# An antibody interface on a Flavobacteriaceae KTSC domain

An arginine in a loop near the C-terminus was the most distinctive residue of the site addressed on this KTSC domain-containing protein from Flavobacteriaceae. It offered the binder, an antibody Fv, both a positive charge and a long stem to lie against. All structures and effects described here came from calculation, and none from experiment.

Target sequence: MEKYSNKRGNSPITYFQIENNRIIVQFKEGKSYTYSHLKAGRHHVEQMKTLARTGSGLCAYITQNVRFKYD

Starting Fv: VH: QVQLVQSGAEVKKPGSSVKVSCKVSGGFFSFYILNWVRQAPGQGLEWMGRIIPFDDNTNYAQKFQGRVTITADESTSTAYMELSSLRSEDTAVYYCAREQIPGFREIWGQGTMVTVSS VL: DIQMTQSPSSLSASVGDRVTITCQASQDIESDLNWYQHKPGKAPNLLISDATTLQTGVPSRFSGSGSGTHFTFTISSLQPEDIATYYCQHYDMGTSWTFGQGTKLEIK

Predicted complex (target, then binder):
């Protein structure tokens, strides 16, 4: 997994892993959540990959668009 | 442990406004979804609105549109719900609640009794 | 606007009974439905999320089922501490909540 830059310094996201059809996101409590093209939708997963690499806005995006759409 | 602590009970006159605070302990306040729910005596739970403090993203129930304002202060980790033009039917217990999302379980404040009487 | 209709509005049962409460959504909400327990003088307590997911620390006698427009909440063996009002609640992903009218549960 890659470390989330957390550029704002206030995100609960710690690590992520990008794969072709999904993204895995780890939070501070230690749990990881998988967002797949199938479950969360391709456009959301691809946007999440961009935000993960940027290091800002990923948690807000998850909360607003894919809150429970993990595998 | 995270807690939501609300301001104390209030007695108001019809036509006035009330502003209830909800202070959140712990970090990550900006990413919470904070909902406001009320219960009038003998009635069910009624959703009023919610805020996501990260970008001050609000949404209000149609019934309260125009009378409710929900705000957040990130520097104090406090959300506020203001209800204007109060009527006797606005007498209720008002709750704030952090919505369950990945990384954060659902937590409710203790409730704030607001009494509207002449 | 989605409306949530619970049935029955009140219910009286004995300790050990199986209790069933239903909730109808005015349109298809998939599984975006929660069940709450609300006791006088306390904040509402989330028991079941996403129609079926039992919350941590909630006794296994509580369960939920259904999808689409018809949902069921069950207490397999009623206990004295289960006296409460129970609510179904629809959540619209990141947007809003809608509660059912509630079901008041009493012990005979």

Heavy- and light-chain residues carry the prefixes H: and L:, and target residues have none. Numbering runs sequentially along each chain rather than following an antibody scheme. Each variant was made from, and compared with, the best design so far, called the parent sequence.

In the starting model, that arginine, R67, formed a salt bridge with H:E99 and was surrounded by CDR-H3 and CDR-L3. CDR-H1 covered the N10–P12 loop, and CDR-H2 reached the helix bearing A60.

## The heavy-chain loops

H:G103->R, in CDR-H3, was predicted to be harmful. The glycine had only grazed E29 and Y33, and the variant could not be placed reliably on the target. Although arginine might have paired with E29, the loop may have needed the small size or backbone freedom of glycine.

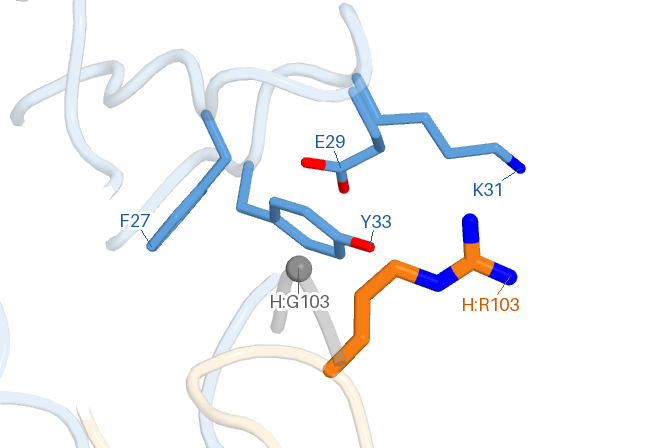
H:G103->R laid onto the parent's pose near F27, E29, K31 and Y33, with the old side chain gray, the new one orange and target residues blue. Dashes in these pictures mark polar contacts in a single prediction; the text follows the consensus of the predictions, so the two can differ.

With H:F28->I, predicted affinity decreased sharply. This CDR-H1 phenylalanine had rested against N10, S11, P12 and K28, and no dependable binding mode emerged without it. A shorter, branched side chain probably could not cover the same surface as the flat ring.

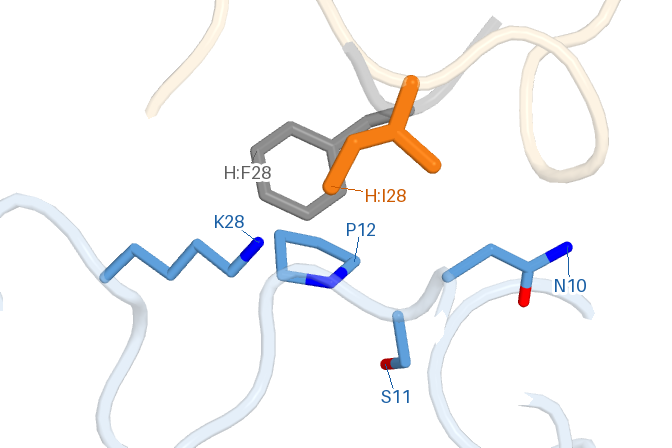
H:F28->I beside N10, S11, P12 and K28.

H:I33->H, also in CDR-H1, was predicted to be very harmful. The isoleucine had leaned on T63 in the target helix, whereas the variant's placement was uncertain. A polar ring may have fitted poorly in a space suited to an aliphatic group.

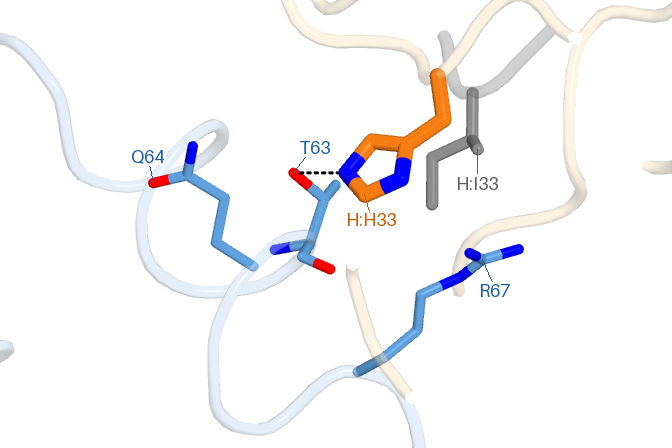
H:I33->H with T63, Q64 and R67.

Predicted affinity decreased with H:I101->K in CDR-H3. Isoleucine had lain against T63 and R67, and the lysine variant gave no trustworthy complex. A positive charge so close to R67, at a position making nonpolar contact, was a plausible cause.

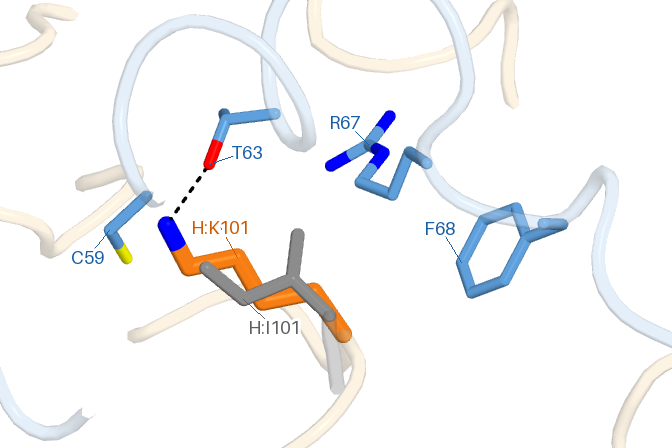
H:I101->K among C59, T63, R67 and F68.

## The P12 loop and the F27–Y33 surface

The combination H:F31->L/L:T52->S/L:M93->D was predicted to be harmful. H:F31 had spanned N10, S11, P12, C59 and A60, while L:M93 had touched V66, R67 and K69, and L:T52 had made no lasting contact. Nonpolar surface was thus reduced in both CDR-H1 and CDR-L3, but the resulting pose was unreliable and no single substitution could be blamed.

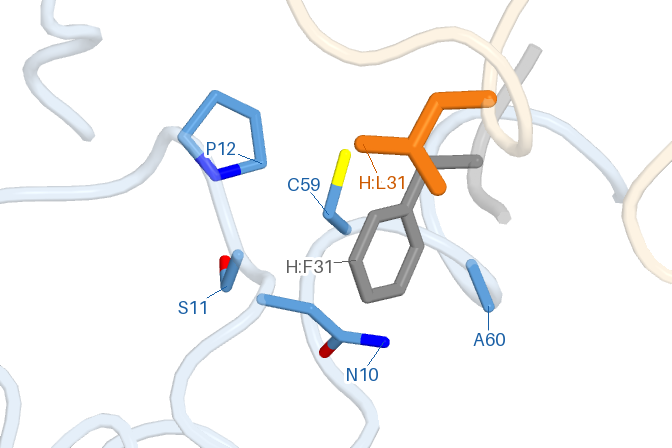
H:F31->L against N10, S11, P12, C59 and A60.

Predicted affinity increased with H:F31->L/H:P102->L/H:F104->R, which became the parent sequence. The Fv shifted on the target. H:L31 kept P12 and reached E29, giving up the phenylalanine's other partners, and H:R104 lay against F68, whereas H:F104 had touched P12. H:L102 retained the proline's contacts with F27, Y33 and R67 and added a hydrogen bond from its backbone to Y70.

Leucine, unlike proline, has a backbone NH to donate, which may have helped, although the three substitutions could not be credited separately. Elsewhere, H:F28 exchanged S11 and P12 for E29, H:F54 settled onto P12 and C59, and H:I33 left T63.

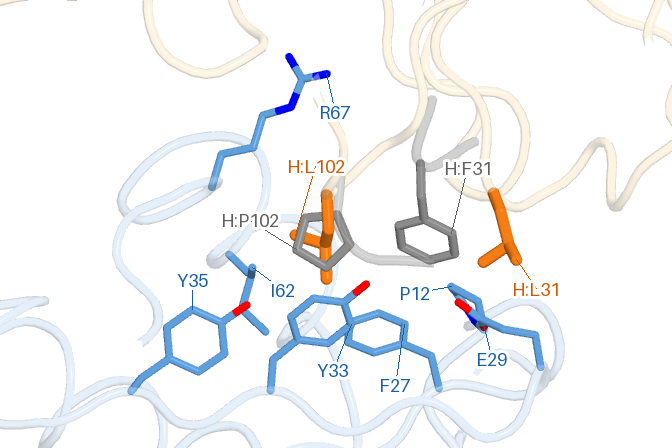
H:P102->L and H:F31->L with P12, F27, E29, Y33 and R67.

H:L102->G caused a large decrease in predicted affinity. The leucine had occupied the surface formed by R67 and the strand residues F27 and Y33, and the glycine variant had no well-defined pose. Glycine could in principle still bond to Y70 through its backbone, so lost nonpolar bulk or added loop flexibility was the likelier explanation.

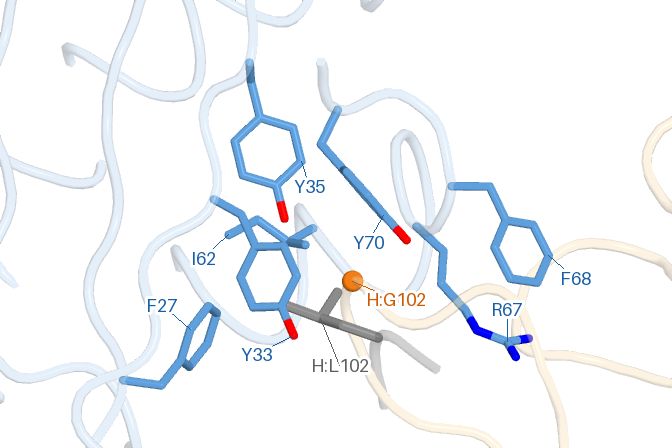
H:L102->G near F27, Y33, Y35, I62, R67 and Y70.

H:L31->R was predicted to be harmful. Arginine preserved the contacts with P12 and E29 and added a salt bridge to E29. H:F54 also gained N10, and the backbones of L:M93 and L:G94 bonded to R67 and T63, respectively. These gains did not explain the outcome, though stripping water from a charged group may have cost more than the ion pair returned.

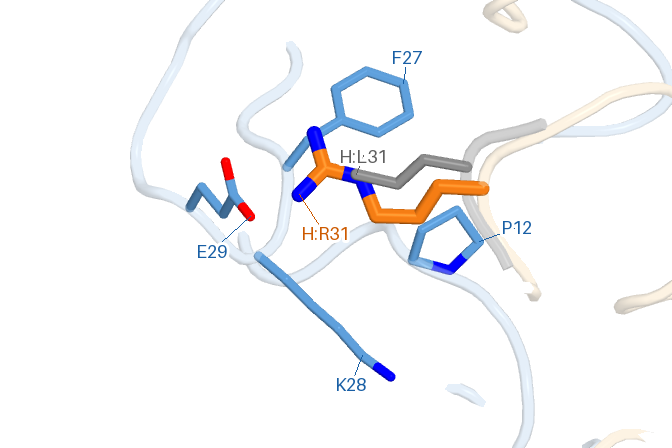
H:L31->R beside P12, F27, K28 and E29.

For H:F54->L/L:E30->G/L:M93->L, predicted affinity decreased. In CDR-H2, the leucine kept C59 but traded P12 for N10. L:L93 merely brushed Q64, N65, R67 and K69, where methionine had sat firmly against Q64 and R67, and L:30 stayed clear of the target in both forms. Either the loss of a ring against proline or the looser CDR-L3 fit could have been responsible.

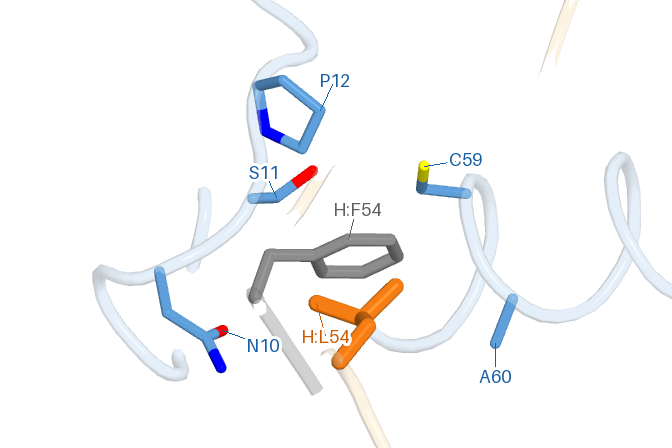
H:F54->L with N10, S11, P12, C59 and A60.

## CDR-H3 and CDR-L3 around R67

H:I101->Q was predicted to be strongly harmful. In the shifted pose, the isoleucine had bonded to R67 through its backbone, and the variant yielded no credible complex. Glutamine has the same backbone groups, which pointed to the side chain. Together with the lysine result, this suggested that the position tolerated polar groups poorly, even uncharged ones.

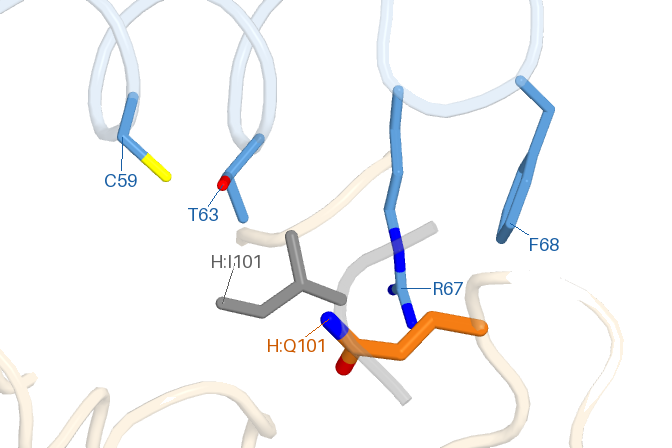
H:I101->Q laid onto the parent's pose among C59, T63, R67 and F68.

L:M93->Q was predicted to be helpful and was carried forward. Glutamine kept the methionine's contacts with Q64 and R67, and hydrogen-bonded to R67 both through its own backbone and from its side chain to the target's main chain. The backbones of L:G94 and T63 also paired, and H:F54 gained S11. Glutamine probably suited this position because it combined a methionine-like reach with an amide tip, a combination that neither aspartate nor leucine offered.

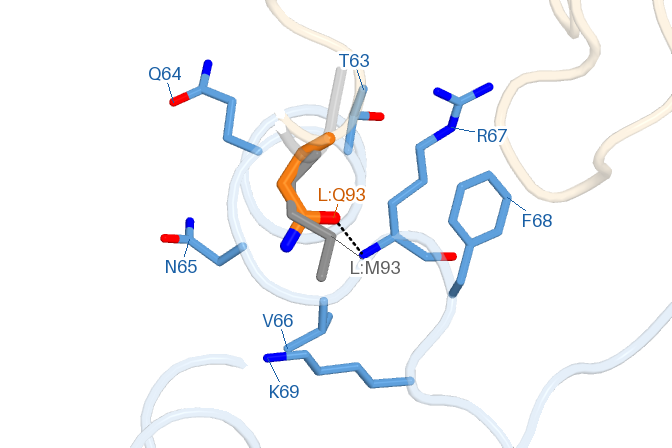
L:M93->Q alongside T63, Q64, V66, R67 and K69.

The neighbouring substitution L:D92->E was predicted to be harmless, leaving modelled affinity about the same, and it was not retained. Neither acid engaged the target steadily. L:Q93 nevertheless lost its contact with Q64 and its hydrogen bonds to R67, a reason not to attach too much weight to those particular interactions.

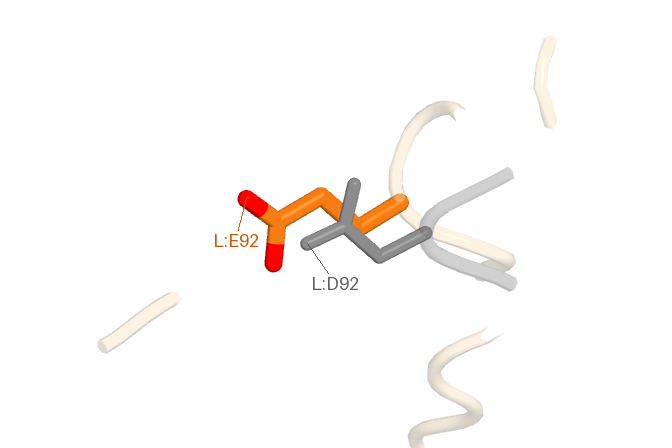
L:D92->E, with no target residue near enough to be drawn.

Predicted affinity decreased steeply with H:L102->P/H:R104->F/H:E106->Q. The first two substitutions restored starting residues, removing the leucine that had met F27, Y33, R67 and Y70 and the arginine that had lain on F68. H:E106 had had no stable target partner. No reliable pose remained, which was consistent with H:L102 and H:R104 supporting the shifted arrangement, although an indirect effect of H:E106->Q could not be excluded.

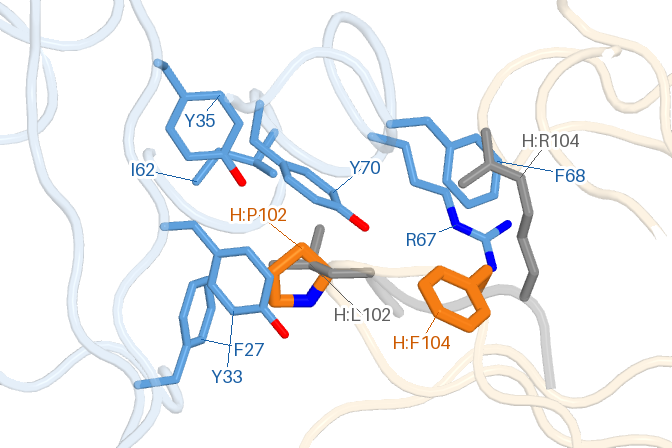
H:L102->P and H:R104->F with F27, Y33, R67, F68 and Y70.

H:I101->L increased predicted affinity and entered the parent sequence. Leucine kept the backbone hydrogen bond to R67 and added contact with T63. Branching one carbon farther from the backbone probably let it reach the helix while remaining nonpolar. The gain came even though H:F54 lost S11, and L:Q93 lost both Q64 and the bond from its own backbone to R67.

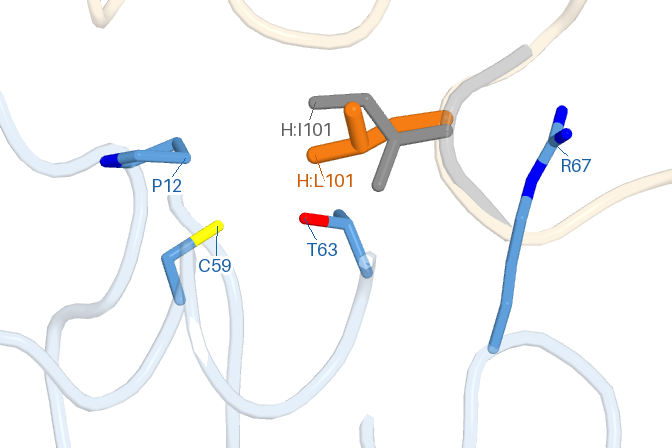
H:I101->L among P12, C59, T63 and R67.

H:E99->Q/H:L101->Q/L:G94->Y was predicted to be severely harmful, and the variant could not be positioned with confidence. It removed the charge that had paired with R67, replaced the leucine on T63 with a polar residue, and put a large ring where glycine had only skimmed R67. Glutamine at H:101 had already fared badly alone, so the result did not establish the cost of the other two substitutions.

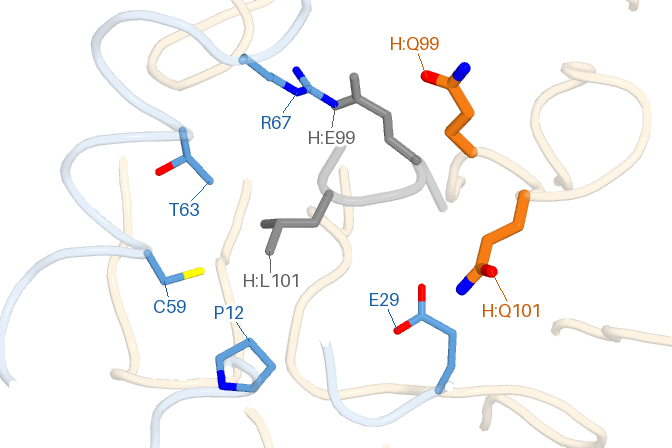
H:L101->Q and H:E99->Q laid onto the parent's pose near P12, E29, C59, T63 and R67.

## The assembled interface

The best design carried H:F31->L/H:I101->L/H:P102->L/H:F104->R/L:M93->Q. Its predicted affinity was far higher than that of the starting Fv, and its interface was modelled with confidence.

Final Fv: VH: QVQLVQSGAEVKKPGSSVKVSCKVSGGFFSLYILNWVRQAPGQGLEWMGRIIPFDDNTNYAQKFQGRVTITADESTSTAYMELSSLRSEDTAVYYCAREQLLGRREIWGQGTMVTVSS VL: DIQMTQSPSSLSASVGDRVTITCQASQDIESDLNWYQHKPGKAPNLLISDATTLQTGVPSRFSGSGSGTHFTFTISSLQPEDIATYYCQHYDQGTSWTFGQGTKLEIK

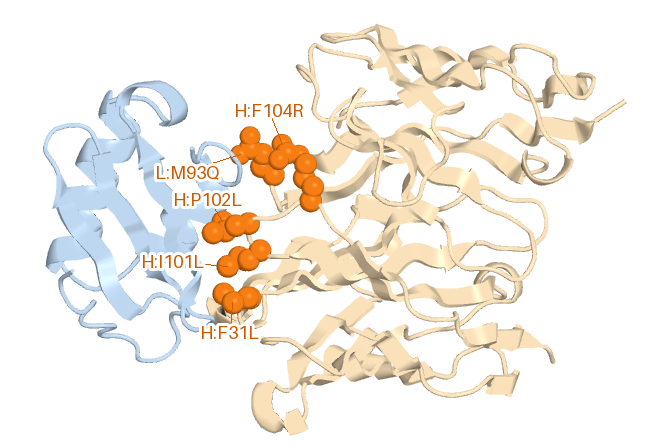
The final complex, with the target pale blue, the binder pale orange and the side chains that differ from the start as orange spheres.

The predictions favored a binder built around R67, held by a salt bridge from H:E99 and by backbone hydrogen bonds from H:Q100 and H:L101. Beside it they favored leucine at H:101 against T63, and leucine at H:102 covering F27 and Y33 with its backbone bonded to Y70. H:R104 and L:Y91 covered F68, though neither was varied alone. Glutamine was preferred at L:93, even though it was not among the firm contacts of the final model.

At the other side of the site, the favored residues were mostly nonpolar: an aromatic ring at H:28 against K28 and E29, leucine at H:31 against P12 and F27 through E29, and phenylalanine at H:54 on P12 and C59. Hydrogen bonds from H:S30 to K28 and from the H:F54 backbone to N10 completed this patch.

The predictions argued against polar or charged side chains at H:101, glycine at H:102, isoleucine at H:28 and histidine at H:33. They also disfavored arginine at H:31 or H:103, despite the nearby acidic E29.